Designing an antibody against the UPF0235 protein GX659_03485

Our target is GX659_03485, a small bacterial protein of the UPF0235 family. The site we are looking at spans several of its strands, their connecting loops and part of a helix.

Here is the target sequence: MDLNFRKTSDGIVLNCRVTPRAKKSAIKGERLGVLQVALNAPPVDGKANEELIRLLSKSTGIPKSRILIIKGLAGRDKSVLFQGVTEKDLVFK

And here is the starting binder, an antibody Fv with heavy and light variable domains: VH: EVKLQESGPGLVAPSQSLSITCTVSGFSLSGTDVNWVRQPPGKGLEWLGMIWDTGKLDYNSALKSRLSISKDNSKSQVFLKMNSLQTDDTARYYCARENISRPGATMGYWGQGTSVTVSS VL: DIELTQSPASLAVSLGQRATISCRASKSLRFGGNNYLFWYQQKPGQPPKLLIYLAKKRASGVPDRFWGSGSGTDFTLNIHPVEEEDAATYYCQHDYSDPYTFGAGTKLEIK

A model of the two together, with the target as the first chain:
């Protein structure tokens, strides 16, 4: 995938586009450098955000405690920080 | 060195449009989000809106019908346009960027602001 | 829209004492162990300066006599010991959801 990463002193930031209420949570690919993600979760009470973090953790092997949504908590477009990693560590299986 | 500088008209008549340019240096707009904030004389701060590094726009819902934010990454400029000005739009207008050294530390860098007076 | 209510509107504190400034959100700002609440200092004639991010973390160059506390809907900025240079207006702000609103401000005076 040709993702647009932002390198920071705290780790790697990337943007995600989320589609809630999907039948299965999955990473759907990339569009214009933005990770496309479908979530089997309603878009209420932070449940979609929790499912996003779970899926990203599972897909990358990075612990949930090192995955932070830094922007777009209430929106479909989100900015996600992967703490203490480099772009070489950020591989989606 | 990170710098933001606002440039605007100073004085604007009521019912006219405001255009302000934020010129940035020391960072790329294609990797950074920029916010617009205003402050009426002697009063508090009001968030107006923002443009994401991707070009996504968020607006203060109370002002959304009168606001337009855009940018030109190649010129290192962000633009604010506001229509139908009234006297209570008199304020200092700031652009501010996210602190990318501390992700999650929202508006960490501010311009000095530009004063706009709406008066007949 | 999330409203932020600051109290008090102003306070006067003696040098060396503790100033406590409150910010209450109309909705919880908490997610994933973080609270999306921010504190700014603004001195007359200057732009705001970020002091505290994610409710508790000090921005670069901010002295440790400034510290944030609270979670969910109730947040506090503390200044101890208060110094003359701390005379300013302090704003809370959230970026939990758009619009990313500010509180009305708390003016701190040194008596």
């Amino acid at each position: 995938m040709d993702l647009n990463f932002r390198k920071t002193s705290d780790g790697i930031v990337l943007n995600c586009r989320v589609t809630p209420r999907a039948k299965k949570s999955a990473i759907k690919g990339e569009r214009l450098g933005v990770l496309q993600v479908a979530l089997n979760a309603p878009p209420v009470d932070g449940k979609a955000n929790e499912e996003l973090i779970r899926l990203l953790s599972k897909s990358t092997g990075i612990p949930k405690s090192r995955i932070l949504i830094i922007k777009g908590l209430a929106g479909r477009d989100k900015s996600v920080l992967f703490q203490g990693v480099t772009e070489k560590d950020l591989v989606f299986k | 060195e990170v710098k933001l500088q606002e440039s605007g008209p100073g004085l604007v008549a009521p019912s006219q449009s405001l255009s302000i340019t934020c010129t940035v240096s020391g960072f790329s707009l294609s990797g950074t989000d920029v916010n617009w904030v205003r402050q009426p004389p002697g009063k508090g701060l009001e968030w107006l809106g923002m443009i994401w590094d991707t070009g996504k726009l968020d607006y203060n819902s109370a002002l959304k019908s009168r606001l337009s934010i855009s940018k030109d990454n190649s010129k290192s400029q962000v633009f604010l346009k506001m229509n139908s000005l009234q006297t209570d739009d008199t304020a200092r207008y700031y652009c501010a960027r996210e602190n990318i050294s501390r992700p999650g530390a929202t508006m960490g860098y501010w311009g000095q602001g530009t004063s706009v007076t709406v008066s007949s | 829209d999330i409203e932020l209510t600051q109290s008090p509107a102003s306070l006067a504190v003696s040098l060396g004492q503790r100033a406590t400034i409150s910010c209450r959100a109309s909705k919880s700002l908490r997610f994933g162990g973080n609270n999306y609440l921010f504190w700014y200092q603004q001195k007359p004639g200057q732009p705001p300066k970020l002091l505290i991010y994610l409710a508790k973390k000090r921005a670069s160059g901010v002295p440790d006599r400034f510290w944030g506390s609270g979670s969910g809907t109730d947040f506090t900025l503390n200044i101890h010991p208060v110094e003359e240079e701390d005379a300013a207006t302090y704003y809370c702000q959230h970026d939990y959801s758009d619009p990313y609103t500010f509180g009305a401000g708390t003016k701190l005076e040194i008596k």

Every structure and outcome you will meet is a prediction from a structural model, plausible but never checked by experiment. Binder residues are labelled heavy or light and numbered sequentially along each chain, without an antibody numbering scheme. Each variant is made from the best design so far, the incumbent, and compared with it.

We begin in CDR-L1 with light Y36F. The tyrosine hydrogen-bonds to the backbone of target Ile69 and rests against target Leu73. Think of this mutation as neutral for predicted binding. Phenylalanine gives up the hydrogen bond but touches target Ile70 as well as Leu73, so the ring may matter more than its hydroxyl. We stay with the starting design.

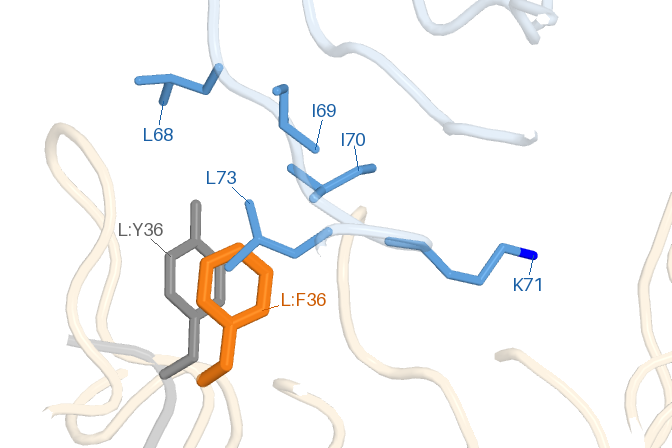
Light Y36F beside target Ile69, Ile70 and Leu73, with the old side chain in gray, the new one in orange and the target in blue. In every panel, a dashed line is a polar contact in that particular model; the text goes by what most predictions agree on, which may be fewer bonds.

Light Y96I replaces a CDR-L3 tyrosine that also leans on target Leu73. Under this mutation, the computed affinity hardly moves, and we set it aside. Isoleucine loses that packing, while its backbone forms a hydrogen bond with the backbone of target Ala74, which may be part of an even trade.

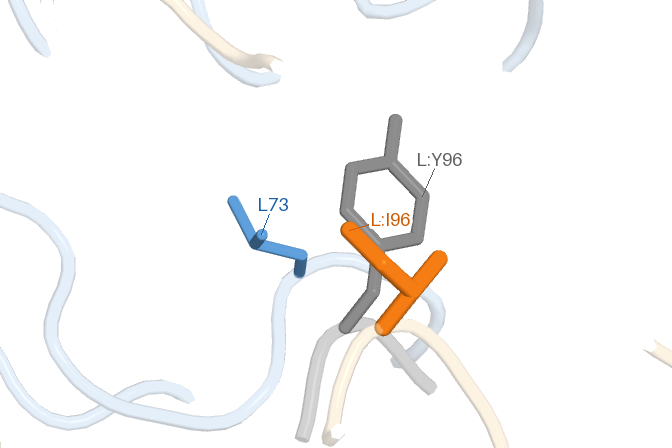
Light Y96I beside target Leu73.

Light G32R puts arginine in CDR-L1, where glycine has no lasting contact with the target. This variant is predicted to be a tighter binder than the incumbent, and takes its place. The arginine lies against Glu50 and Ile53 on the target helix and forms a salt bridge with that glutamate. A long side chain with a positive tip can supply both packing and charge pairing, apparently outweighing a lost salt bridge between heavy Glu98 and target Lys71.

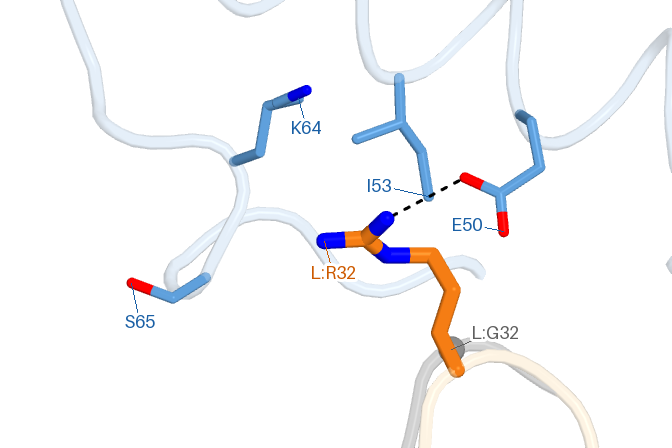
Light G32R with target Glu50, Ile53, Lys64 and Ser65.

Now to CDR-H3 and heavy G104N, where the glycine only grazes target Ile70. Following this mutation, the antibody is predicted to bind about as strongly as before, so glycine stays. Asparagine reaches target Leu68 and Ile70, but other contacts slip, including that of light Asn34 with the same leucine. The gains and losses seem to cancel.

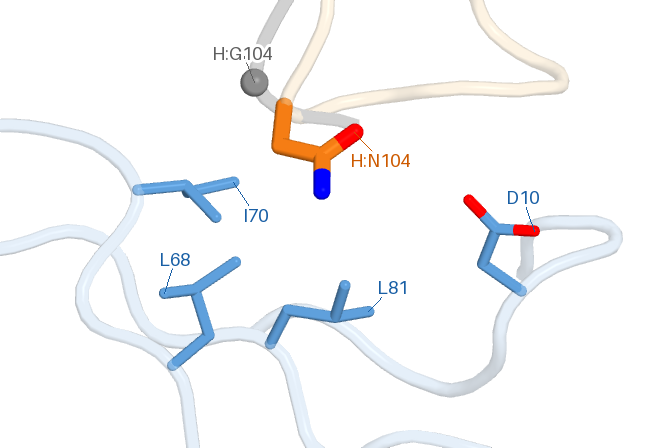
Heavy G104N with target Asp10, Leu68, Ile70 and Leu81.

Next door, heavy P103S changes a proline that sits against target Thr8, Asp10, Val13 and Leu81. This is predicted to disfavor complex formation by a wide margin. Serine just brushes target Asp10. We can infer that the proline's compact, nonpolar ring fills this patch as a small polar group cannot, and it may also stiffen the loop.

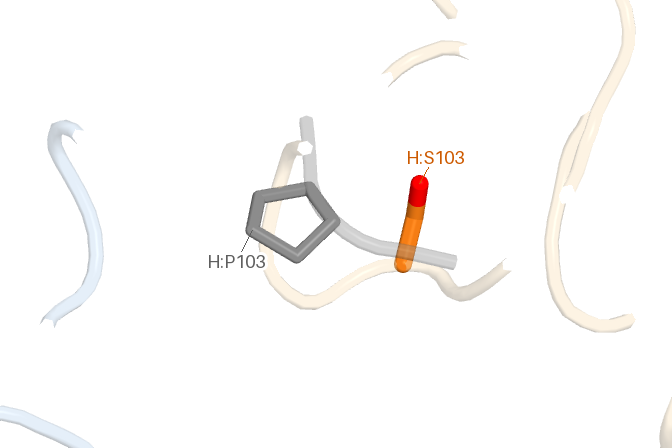
Heavy P103S, with the old binder laid onto the new pose and no target residue near enough to draw.

With light Y96V we return to the CDR-L3 tyrosine on target Leu73. What this does, basically, is leave predicted binding as it was, and the incumbent stands. Valine still touches the leucine and adds the backbone hydrogen bond to target Ala74. An aromatic ring appears to be optional here.

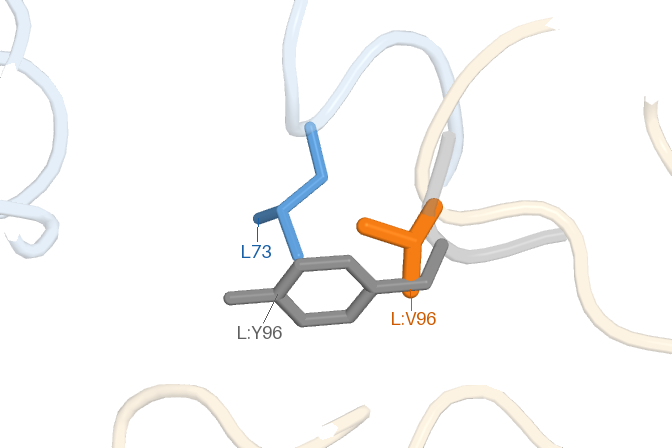
Light Y96V beside target Leu73.

Light Y36W enlarges the ring that meets the backbone of target Ile69 and the side of target Leu73. Think of it as a large downgrade to predicted binding. Tryptophan contacts target Ile70 and Leu73 without the hydrogen bond, and light Asn34 leaves target Leu68. Phenylalanine shows those same changes at no cost, so the contacts alone do not explain this. The extra bulk is a reasonable suspect.

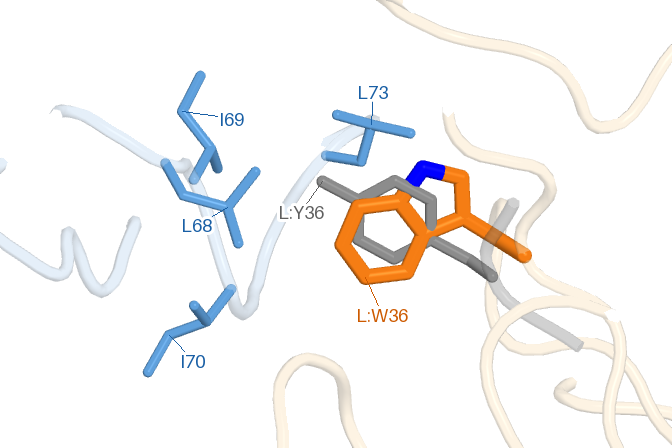
Light Y36W with target Leu68, Ile69, Ile70 and Leu73.

In CDR-H2, heavy D53N takes the charge off an aspartate that hydrogen-bonds to target Asn15. Under this mutation, the modelled affinity moves upward, and we have a new incumbent. Asparagine keeps the same hydrogen bond, and no new contact accounts for the gain. Perhaps a neutral amide is cheaper to pull out of water when its partner is also uncharged.

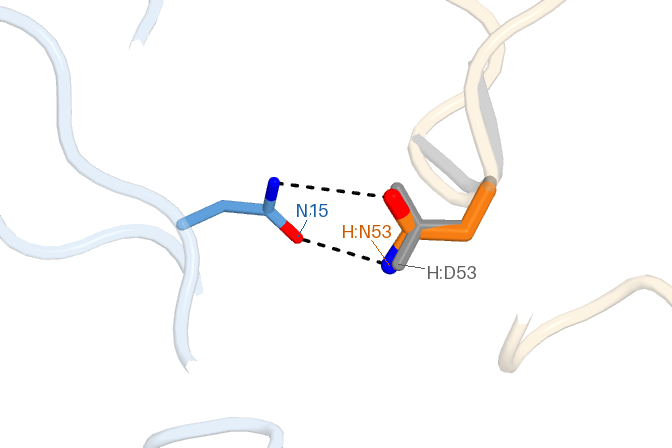
Heavy D53N beside target Asn15.

Light D98N makes the same swap in CDR-L3, at an aspartate with no consistent partner on the target. The result is expected to be a tighter binder than the incumbent, and we carry it forward. The asparagine has no consistent partner either, so contacts offer no explanation. An effect on overall charge or loop shape is possible, but that is a guess.

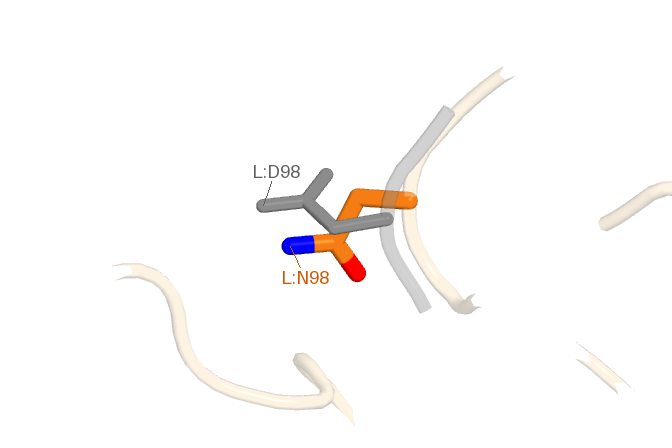
Light D98N, with no target residue near enough to draw.

Heavy G31Q adds a side chain in CDR-H1, where the glycine's backbone hydrogen-bonds to target Arg6. Following this mutation, we expect binding about as strong as before, and keep the glycine. Glutamine lies against the arginine in place of that hydrogen bond, seemingly a fair exchange.

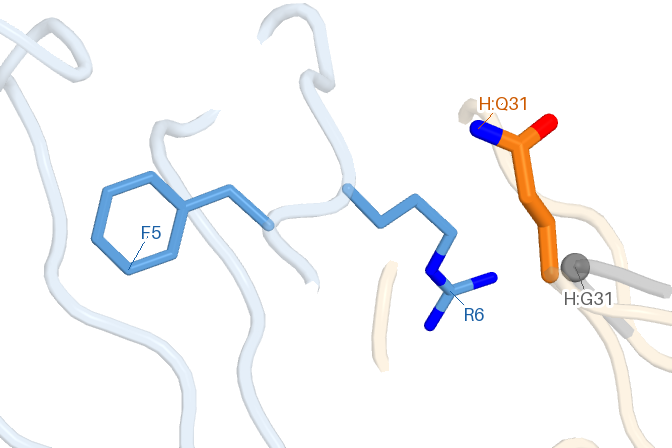
Heavy G31Q with target Phe5 and Arg6.

Heavy P103N puts an amide where the proline meets target Thr8, Asp10, Val13 and Leu81. As modelled, it disfavors complex formation, and strongly. Asparagine finds no stable contact. Its neighbors rearrange, with heavy Glu98 switching its salt bridge from target Arg6 to Lys71 and heavy Ile100 reaching target Ile70, but this apparently cannot make up for the ring. As with serine, a polar replacement lets go of the patch.

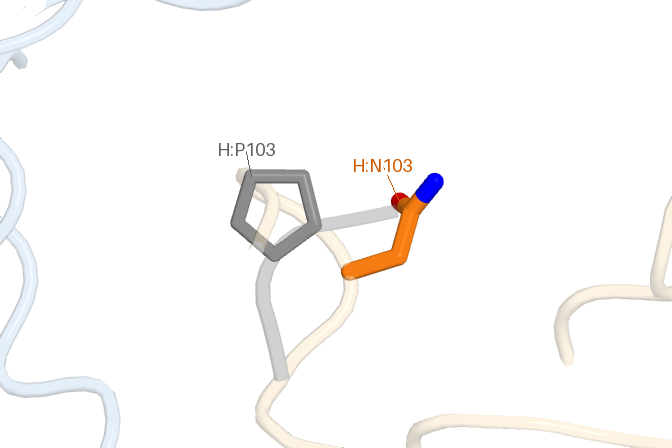
Heavy P103N, with the old binder overlaid on the new pose and no target residue close enough to show.

Back in CDR-L1, light F31W alters a phenylalanine nestled against Asn49, Glu50 and Ile53 of the target helix, along with target Leu73. What this does, basically, is cut predicted binding sharply. Tryptophan keeps most of those partners but exchanges target Glu50 for Ile69. The larger ring probably sits less comfortably between helix and strand.

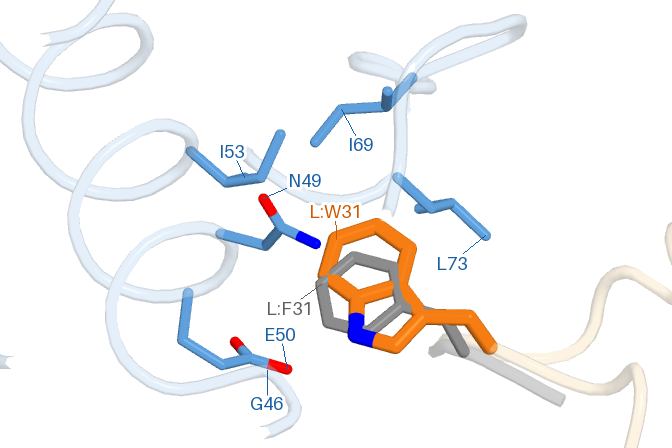
Light F31W with target Asn49, Glu50, Ile53, Ile69 and Leu73.

Light F31R places a positive charge at that same phenylalanine, beside target Glu50. Think of this one as a major downgrade to computed binding. Arginine hydrogen-bonds to the backbone of target Asp45 and still touches target Leu73, but it loses the helix contacts and makes no salt bridge with the glutamate. The position seems to need a well-fitted nonpolar ring, even with an acid close by.

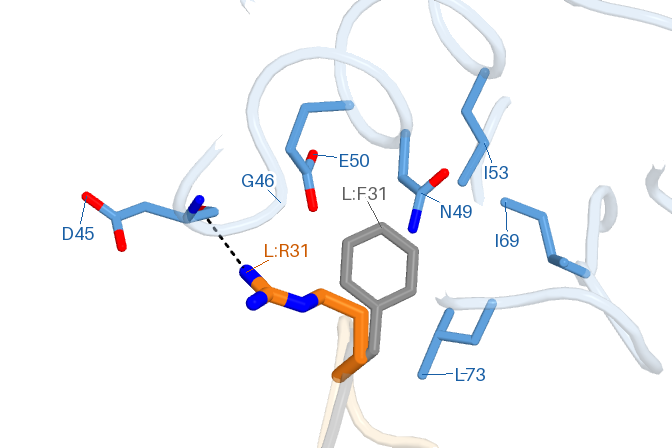
Light F31R with target Asp45, Asn49, Glu50, Ile53 and Leu73.

Light Y96S trades the CDR-L3 tyrosine on target Leu73 for serine. Under this mutation, the predicted affinity drops steeply. Serine makes the backbone hydrogen bond to target Ala74 and does not pack against the leucine. That is also true of the tolerated isoleucine, so the contacts do not settle the matter. Tyrosine, isoleucine and valine all have nonpolar bulk that serine lacks, which may support the loop or shield this part of the interface.

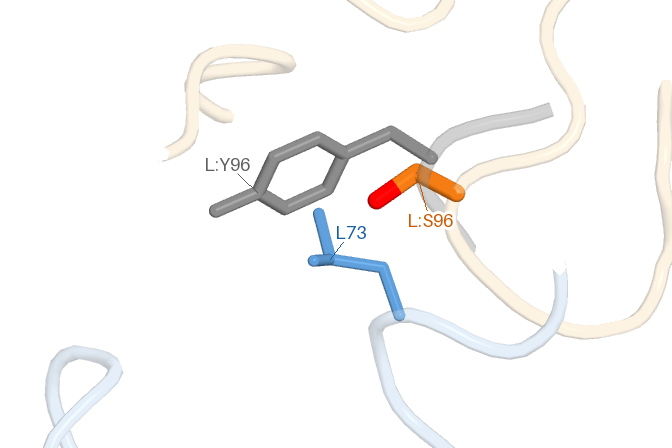
Light Y96S beside target Leu73.

Heavy W52N replaces the CDR-H2 tryptophan lying across target Lys71, Gly72, Asp77 and Lys78. This variant is predicted to be a looser binder than the incumbent. Asparagine manages only a glancing touch on target Asn15. Presumably the broad indole offers the target's loop and lysine chains a surface that a short amide cannot.

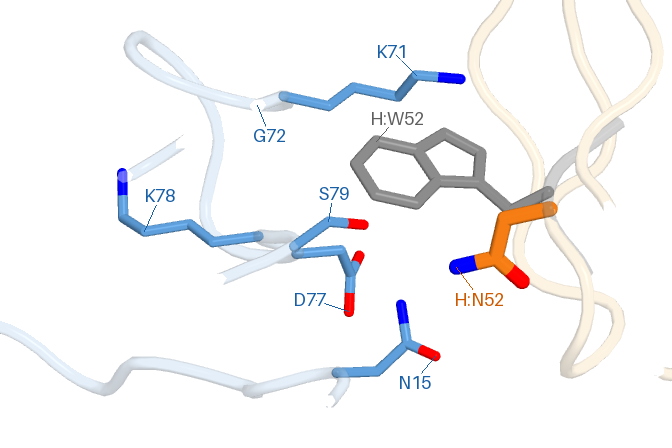
Heavy W52N with target Asn15, Lys71, Gly72, Asp77 and Lys78.

Heavy D33Q changes a CDR-H1 aspartate that pairs with target Lys71 in the starting design, though in the incumbent it only skims target Arg6 and Lys71. Following this mutation, the antibody is expected to bind more weakly. Glutamine barely reaches the lysine, and light Tyr36 loses touch with target Ile70. A negative charge near these basic residues may help even without a steady salt bridge.

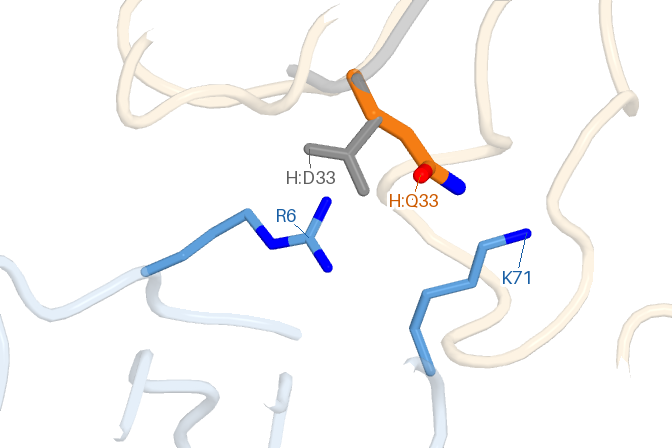
Heavy D33Q with target Arg6 and Lys71.

Heavy G104R brings arginine to the glycine that grazes target Ile70. This is expected to disfavor complex formation. The arginine does settle on that isoleucine, but the adjacent heavy Pro103 comes away from target Thr8 and Val13. Since asparagine is tolerated here, the trouble may be that a longer, charged side chain unseats the proline.

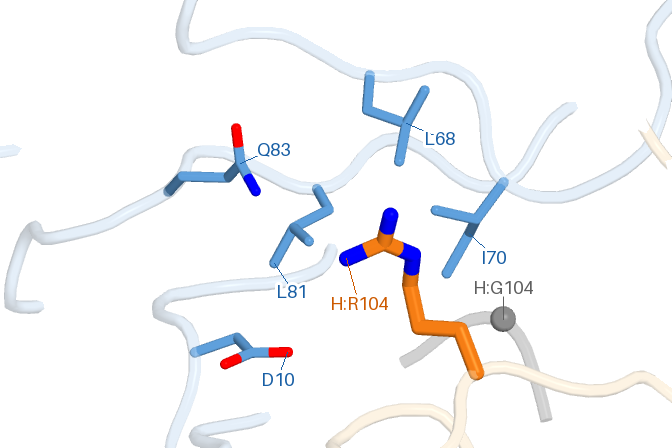
Heavy G104R with target Asp10, Leu68, Ile70, Leu81 and Gln83.

Light Y36L substitutes leucine for the tyrosine, which now rests on target Ile70 and Leu73 while hydrogen-bonding to the backbone of target Ile69. What this does, basically, is reduce predicted binding a great deal. Leucine keeps both packing partners but lacks the hydrogen bond, and contacts shift as far away as the heavy chain, where Pro103 leaves target Val13. Taken with phenylalanine and tryptophan, this suggests that a single six-membered ring fits best, although each was tested on a different incumbent.

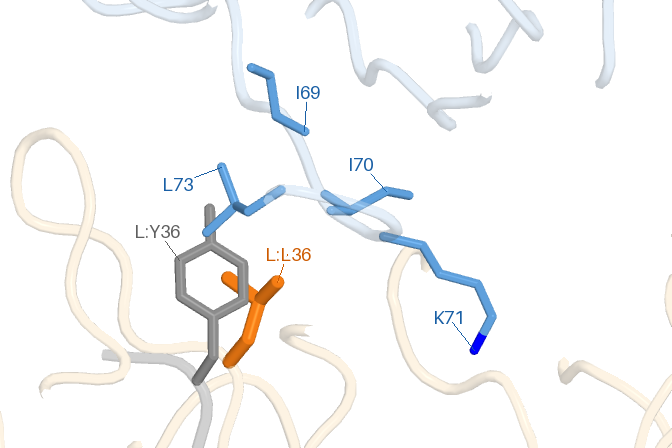
Light Y36L with target Ile69, Ile70, Lys71 and Leu73.

So the best design overall carries light G32R, heavy D53N and light D98N. It is predicted to bind far better than the starting antibody, and its interface is modelled with confidence.

Here is its sequence: VH: EVKLQESGPGLVAPSQSLSITCTVSGFSLSGTDVNWVRQPPGKGLEWLGMIWNTGKLDYNSALKSRLSISKDNSKSQVFLKMNSLQTDDTARYYCARENISRPGATMGYWGQGTSVTVSS VL: DIELTQSPASLAVSLGQRATISCRASKSLRFRGNNYLFWYQQKPGQPPKLLIYLAKKRASGVPDRFWGSGSGTDFTLNIHPVEEEDAATYYCQHDYSNPYTFGAGTKLEIK

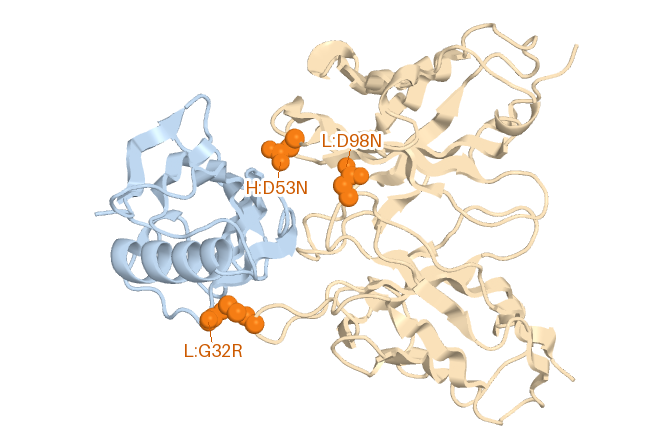
The whole final complex, with the target in pale blue, the binder in pale orange and the side chains that differ from the start as orange spheres.

What, then, does this target want from a binder? The predictions favor closely fitted rings at the positions that carry the interface: proline at heavy 103 against the patch around target Val13 and Leu81, phenylalanine at light 31 against the helix, tyrosine or perhaps phenylalanine at light 36 beside target Ile70 and Leu73, and tryptophan at heavy 52 by target Lys71 and Lys78. Light 96 is more flexible, accepting tyrosine, isoleucine or valine.

Around that core, they favor arginine at light 32 to pair with target Glu50, neutral asparagine at heavy 53 facing target Asn15, and, for less clear reasons, asparagine at light 98. Removing acids is no general rule, since aspartate is preferred to glutamine at heavy 33, near target Arg6 and Lys71.

And they argue against tryptophan at light 31 or 36, leucine at light 36, arginine at light 31 or heavy 104, and small polar residues at heavy 52, heavy 103 or light 96. In these models, the better design leaves the fitted rings in place and adjusts the charges around them.